Mutating a nanobody against a ubiquitin-like domain-containing protein

The target was a ubiquitin-like domain-containing protein from Gymnopilus dilepis: MAEENHPPPPPFGSHETFLYEFENRRIIARRERDYAKAISKCREMFPGISQTDPIIFYTHELFCCHGQPAEISEEIWDEALSTIQSVRISVHRHLSEVDLITPEIFSHAGDRVLIRPEFFMDGSKCDMHVYMTPATKLQKLAKFMASTMKIDEGGLLLAHRGQVLDLNKSILANGLPSGSLVQCVHLQGASGVGNVDSEGTSPPQSTQ

The starting nanobody, numbered sequentially like the target, was: EVQLVESGGGLVQAGGSLRLSCVASGIPINDNPLAWYRQPPGNERDWVATIFLGRTKYADSVKGRFTVSRDNAKNTLYLQMNSLEPEDTATYYCWDYFLDIWGQGTLVTVSS

All structures and outcomes here were computed rather than measured, and real binding may differ.

The first mutant changed proline 33 to leucine, tyrosine 97 to aspartate, phenylalanine 98 to tyrosine and leucine 99 to glutamine, and predicted binding was severely compromised. No reliable pose emerged. The original CDR3 residues had covered the target's Val130, Tyr131, Met132, Lys140, Leu141 and Phe144, so making all three more polar plausibly spoiled a largely hydrophobic contact.

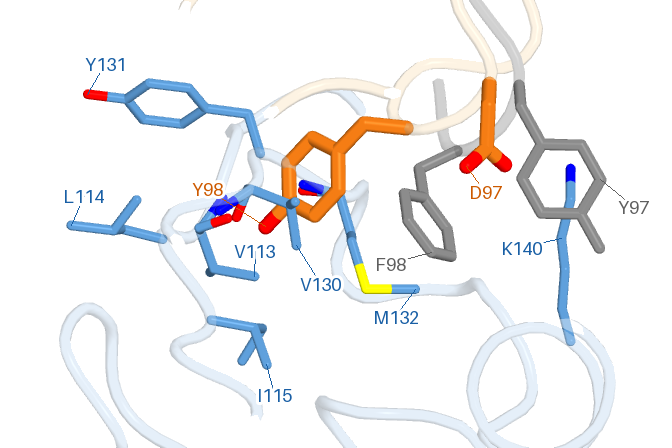
Phenylalanine 98 to tyrosine and tyrosine 97 to aspartate near target Val130, Met132 and Lys140, with old side chains gray, new ones orange and target residues blue. Here and below, any dashes link polar atoms that lie close in one sampled model; a bond that most other predictions lack is treated as absent in the text.

Carrying phenylalanine 52 to leucine in CDR2, the binder underperformed the incumbent, still the starting design, in predicted binding. The ring had touched the target's Phe144 and Thr148, whereas leucine reached only Phe144. The pose also moved, separating binder Arg55 from target Met121.

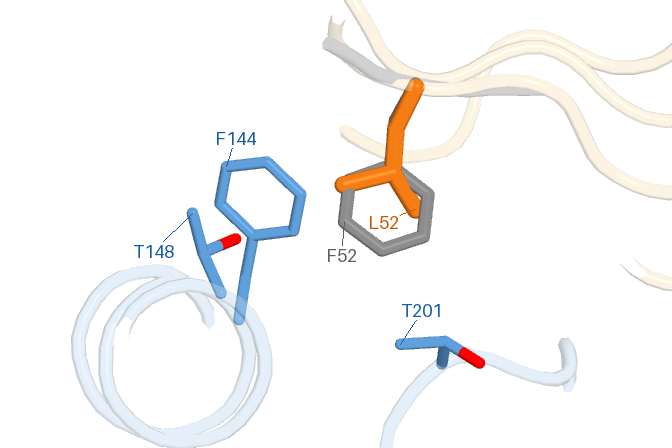
Phenylalanine 52 to leucine near target Phe144 and Thr148.

For asparagine 32 to glutamine in CDR1, binding was expected to rise, and this mutant became the incumbent. The longer amide kept the hydrogen bond to the target's Tyr131 backbone but left Val130. In a shifted pose, binder Gly26 and Arg55 gained hydrogen bonds to target Arg112 and Thr148, respectively. These apparently outweighed the losses, which included a backbone bond between binder Asp31 and target His129.

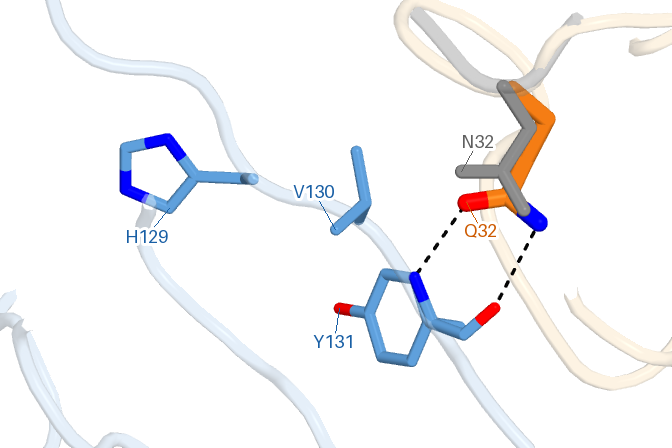
Asparagine 32 to glutamine beside target His129, Val130 and Tyr131.

When glycine 26 to aspartate, lysine 57 to glutamine, tyrosine 97 to tryptophan and phenylalanine 98 to valine were combined, the incumbent remained by far the better predicted binder. The mutant could not be placed reliably. Valine is probably too short to span the target's Val130, Met132, Leu141 and Phe144 as phenylalanine had, though any of the four mutations could have contributed.

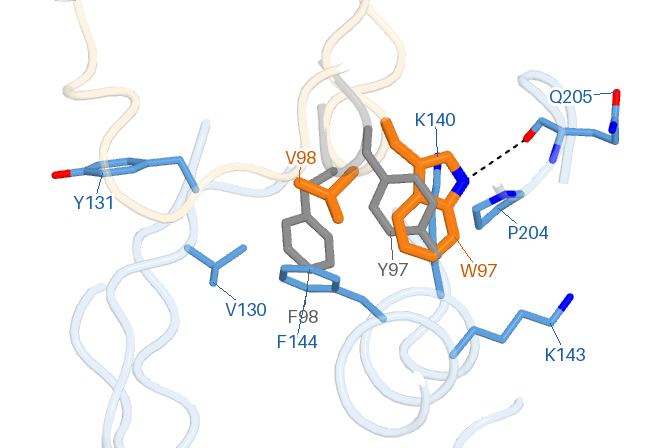
Phenylalanine 98 to valine and tyrosine 97 to tryptophan near target Val130, Lys140 and Phe144.

The combination of glycine 26 to tyrosine, aspartate 31 to alanine, proline 33 to serine and aspartate 100 to tryptophan was predicted to reduce affinity sharply. Its pose was uncertain. Binder Pro33 had rested on target Phe144 and Asp31 had hydrogen-bonded to target His129, so the smaller replacements may have given up both contacts, while two bulky rings needed room.

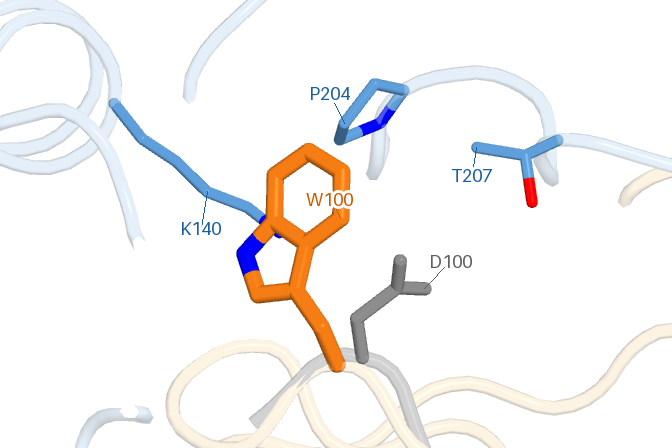
Aspartate 100 to tryptophan near target Lys140, Pro204 and Thr207.

With tryptophan 95 to glutamate in CDR3, the binder was expected to bind about as tightly, and the incumbent stayed. Packing against Pro203 and Pro204 in the target's C-terminal tail gave way to a hydrogen bond with its Ser206, and binder Tyr97 lost a bond to target Lys140. The ring's contact with the tail seemed replaceable.

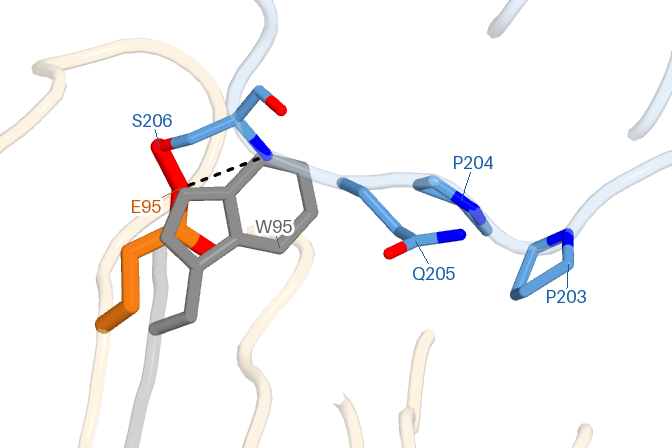
Tryptophan 95 to glutamate beside target Pro203, Pro204 and Ser206.

Changing aspartate 31 to tryptophan in CDR1 compromised predicted binding. The ring lay against the target's Met128 and His129 but lacked aspartate's hydrogen bond to the His129 backbone. Binder Leu53 also lost target Met128, and binder Arg55 its bond to target Thr148, suggesting that the bulk disturbed neighboring CDR2.

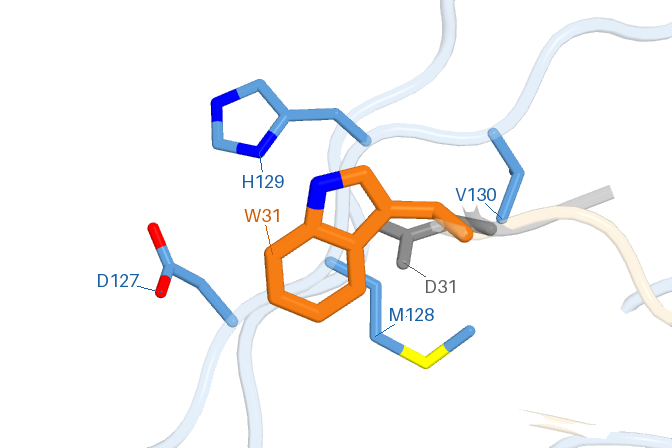
Aspartate 31 to tryptophan beside target Met128 and His129.

Bearing glycine 26 to arginine in CDR1, the binder roughly matched the incumbent in predicted binding and was not kept. Glycine's backbone had hydrogen-bonded to target Arg112, which the new arginine only grazed. That bond therefore seemed to matter little alone.

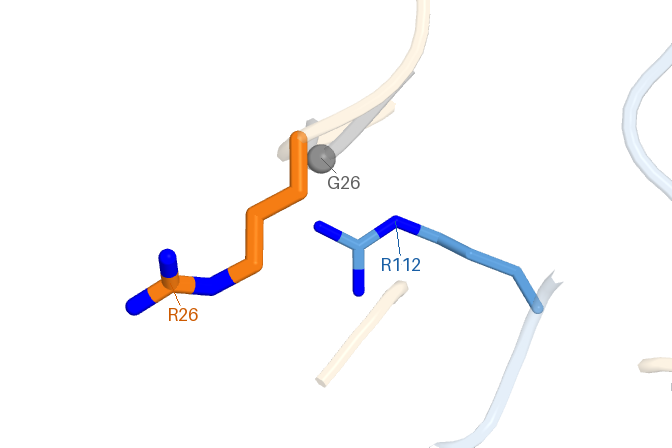
Glycine 26 to arginine beside target Arg112.

For aspartate 31 to asparagine, binding was expected to fall steeply. Asparagine kept both the packing on target Met128 and the hydrogen bond to the His129 backbone. Elsewhere, binder Val2 lost target Arg112 and contacts with the tail changed. The mutation removed a negative charge, but the contacts did not explain so large a drop.

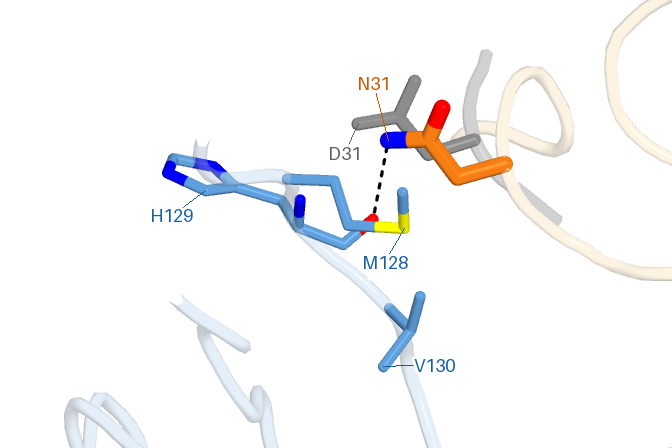
Aspartate 31 to asparagine beside target Met128, His129 and Val130.

Once threonine 50 to arginine was introduced in CDR2, the incumbent was outperformed in predicted binding and replaced. Threonine had hydrogen-bonded to the backbone of target Thr201, while arginine merely brushed Glu199, and binder Tyr97 lost a bond to target Lys140. A positive charge may suit this acidic part of the tail, but no firm new contact accounted for the gain.

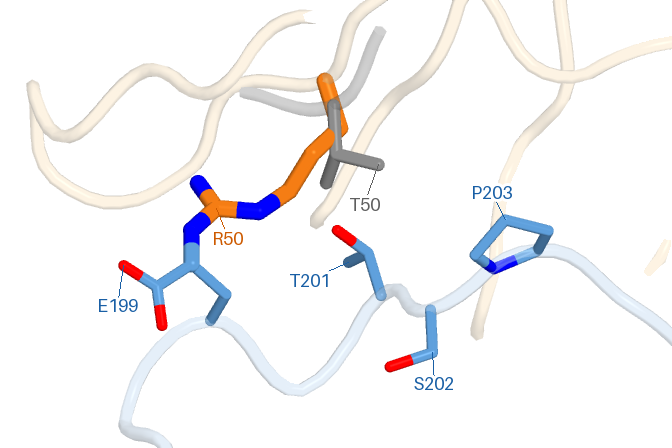
Threonine 50 to arginine near target Glu199 and Thr201.

Phenylalanine 52 to threonine was predicted to be about neutral for affinity, leaving the incumbent in place. Both side chains packed on target Phe144, while binder Phe98 gained target Lys140 and binder Tyr97 left Phe144. By now the ring no longer reached target Thr148, which may be why losing it cost less than in the leucine mutant.

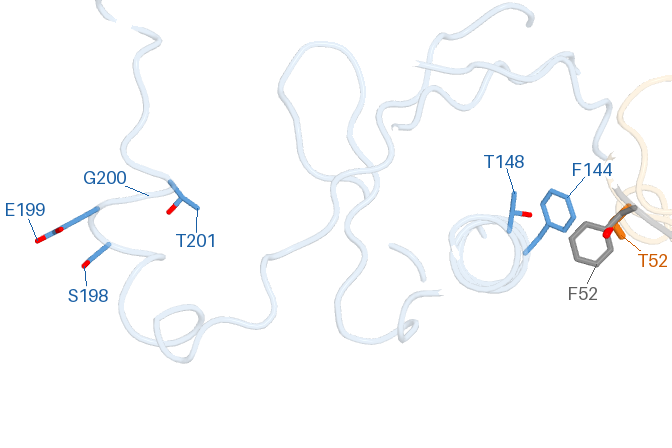
Phenylalanine 52 to threonine near target Phe144 and Thr148.

With asparagine 30 to glutamate, aspartate 31 to glycine, phenylalanine 52 to threonine and glycine 54 to threonine, the binder was expected to bind more tightly, and all four were carried forward. The pose shifted. Binder position 30, previously without a stable partner, now packed on target Ser96 and Glu97 and hydrogen-bonded to the Glu97 backbone, despite the neighboring like charge. Binder Gly31 and Thr54 made only glancing contacts, and Thr52 stayed on target Phe144. Binder Arg55 gained hydrogen bonds to target Ser147, and binder Tyr97 recovered its bond to target Lys140. No single mutation could be credited.

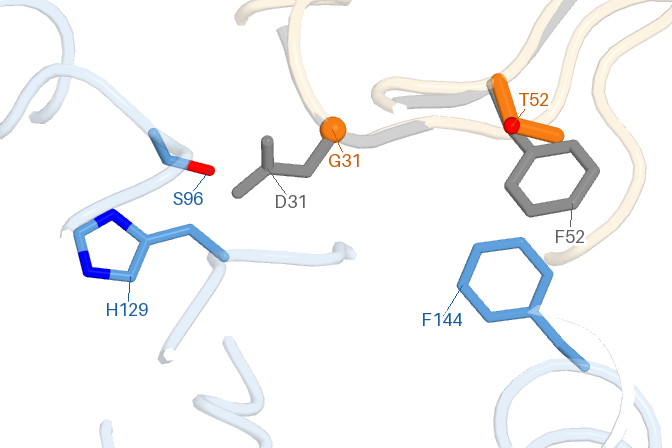
Aspartate 31 to glycine and phenylalanine 52 to threonine near target Ser96, His129 and Phe144.

Changing arginine 50 to lysine, leucine 53 to histidine, arginine 55 to asparagine and aspartate 100 to arginine badly compromised predicted binding. No dependable pose was found. Binder Leu53 had packed on the target's Leu95 and Met128, nonpolar partners likely less suited to histidine, and asparagine may have been too short to replace Arg55 at target Ser147.

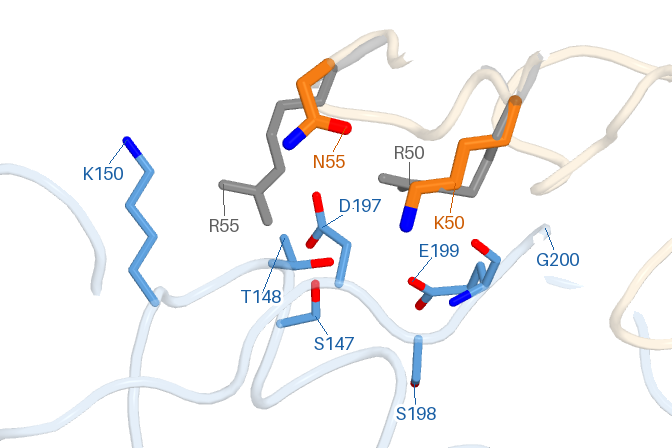
Arginine 50 to lysine and arginine 55 to asparagine near target Ser147, Lys150 and Glu199.

Carrying glycine 26 to threonine, arginine 55 to leucine, phenylalanine 98 to tyrosine and aspartate 100 to serine, the binder fell far short of the incumbent in predicted binding. Its placement was unresolved. Leucine's side chain cannot hydrogen-bond to target Ser147, and tyrosine would bring a hydroxyl into the hydrophobic patch around target Leu141. Either could have mattered.

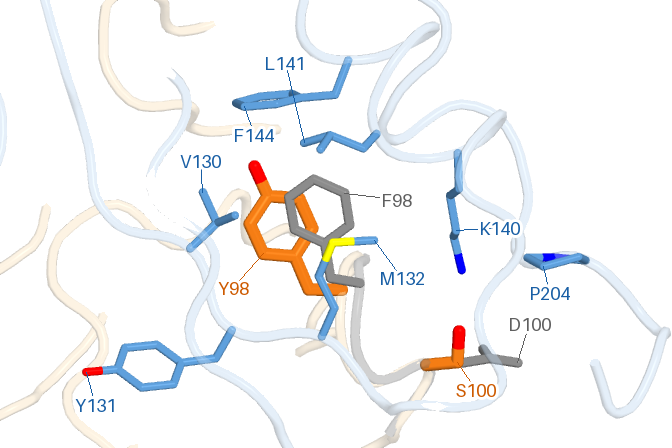
Phenylalanine 98 to tyrosine and aspartate 100 to serine near target Met132, Lys140 and Leu141.

For glutamate 30 to asparagine, arginine 50 to threonine, threonine 54 to glycine and arginine 55 to glycine, binding was expected to drop greatly. In an altered pose, binder Asn30 still bonded to the target's Glu97 backbone, but Gly55 had none of arginine's contacts with target Ser147 and Lys150. That was the clearest loss, although the earlier helpful mutation at position 50 was also undone.

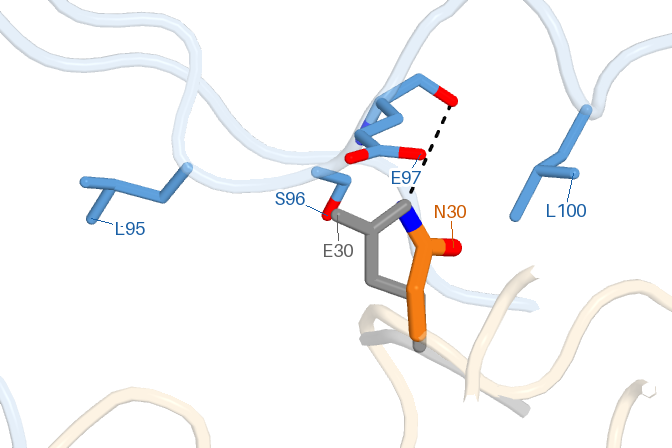
Glutamate 30 to asparagine beside target Ser96 and Glu97.

When proline 28 to tyrosine, glycine 31 to proline, leucine 53 to phenylalanine and phenylalanine 98 to asparagine were combined, the incumbent remained much the stronger predicted binder. The mutant had no trustworthy pose. A small polar residue at 98 probably left the target's hydrophobic patch poorly covered, and moving a proline within CDR1 may have reshaped the loop lying on target Tyr131.

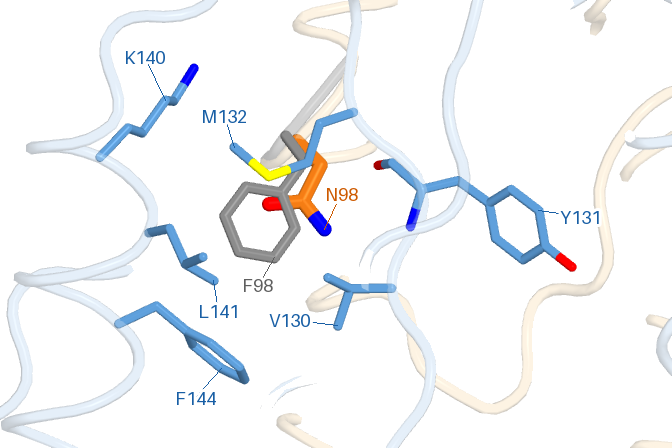
Phenylalanine 98 to asparagine near target Val130, Met132, Leu141 and Phe144.

The best design carried Glu30, Gly31, Gln32, Arg50, Thr52 and Thr54, and was predicted to bind far better than the start, with a confidently modelled interface: EVQLVESGGGLVQAGGSLRLSCVASGIPIEGQPLAWYRQPPGNERDWVARITLTRTKYADSVKGRFTVSRDNAKNTLYLQMNSLEPEDTATYYCWDYFLDIWGQGTLVTVSS

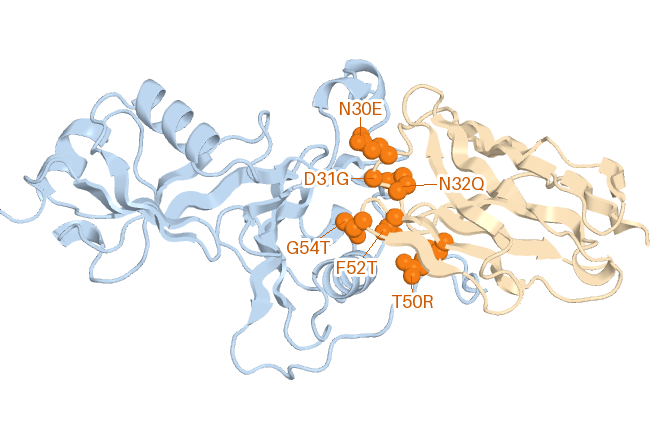
The final complex, with the target pale blue, the binder pale orange and side chains that differ from the start as orange spheres.

The predictions favored a hydrophobic center, with binder Phe98 spanning the target's Val130, Met132, Leu141 and Phe144, flanked by Leu99 on Met132, Pro33 and Thr52 on Phe144, and Leu53 on Leu95 and Met128. Binder Ile27 and Pro28 covered target Tyr131. Around this center they favored side chains able to hydrogen-bond to the target's backbone: Gln32 to Tyr131, Tyr97 to Lys140, Glu30 to Glu97 and Arg55 to Ser147. Arginine was also preferred to threonine at binder position 50, for unclear reasons.

The predictions disfavored tryptophan or asparagine at binder position 31 and leucine at 52, while positions 26 and 95 each tolerated a very different residue. Every mutant that replaced Phe98 or Arg55 fared far worse, always alongside other mutations, so keeping both was the cautious choice.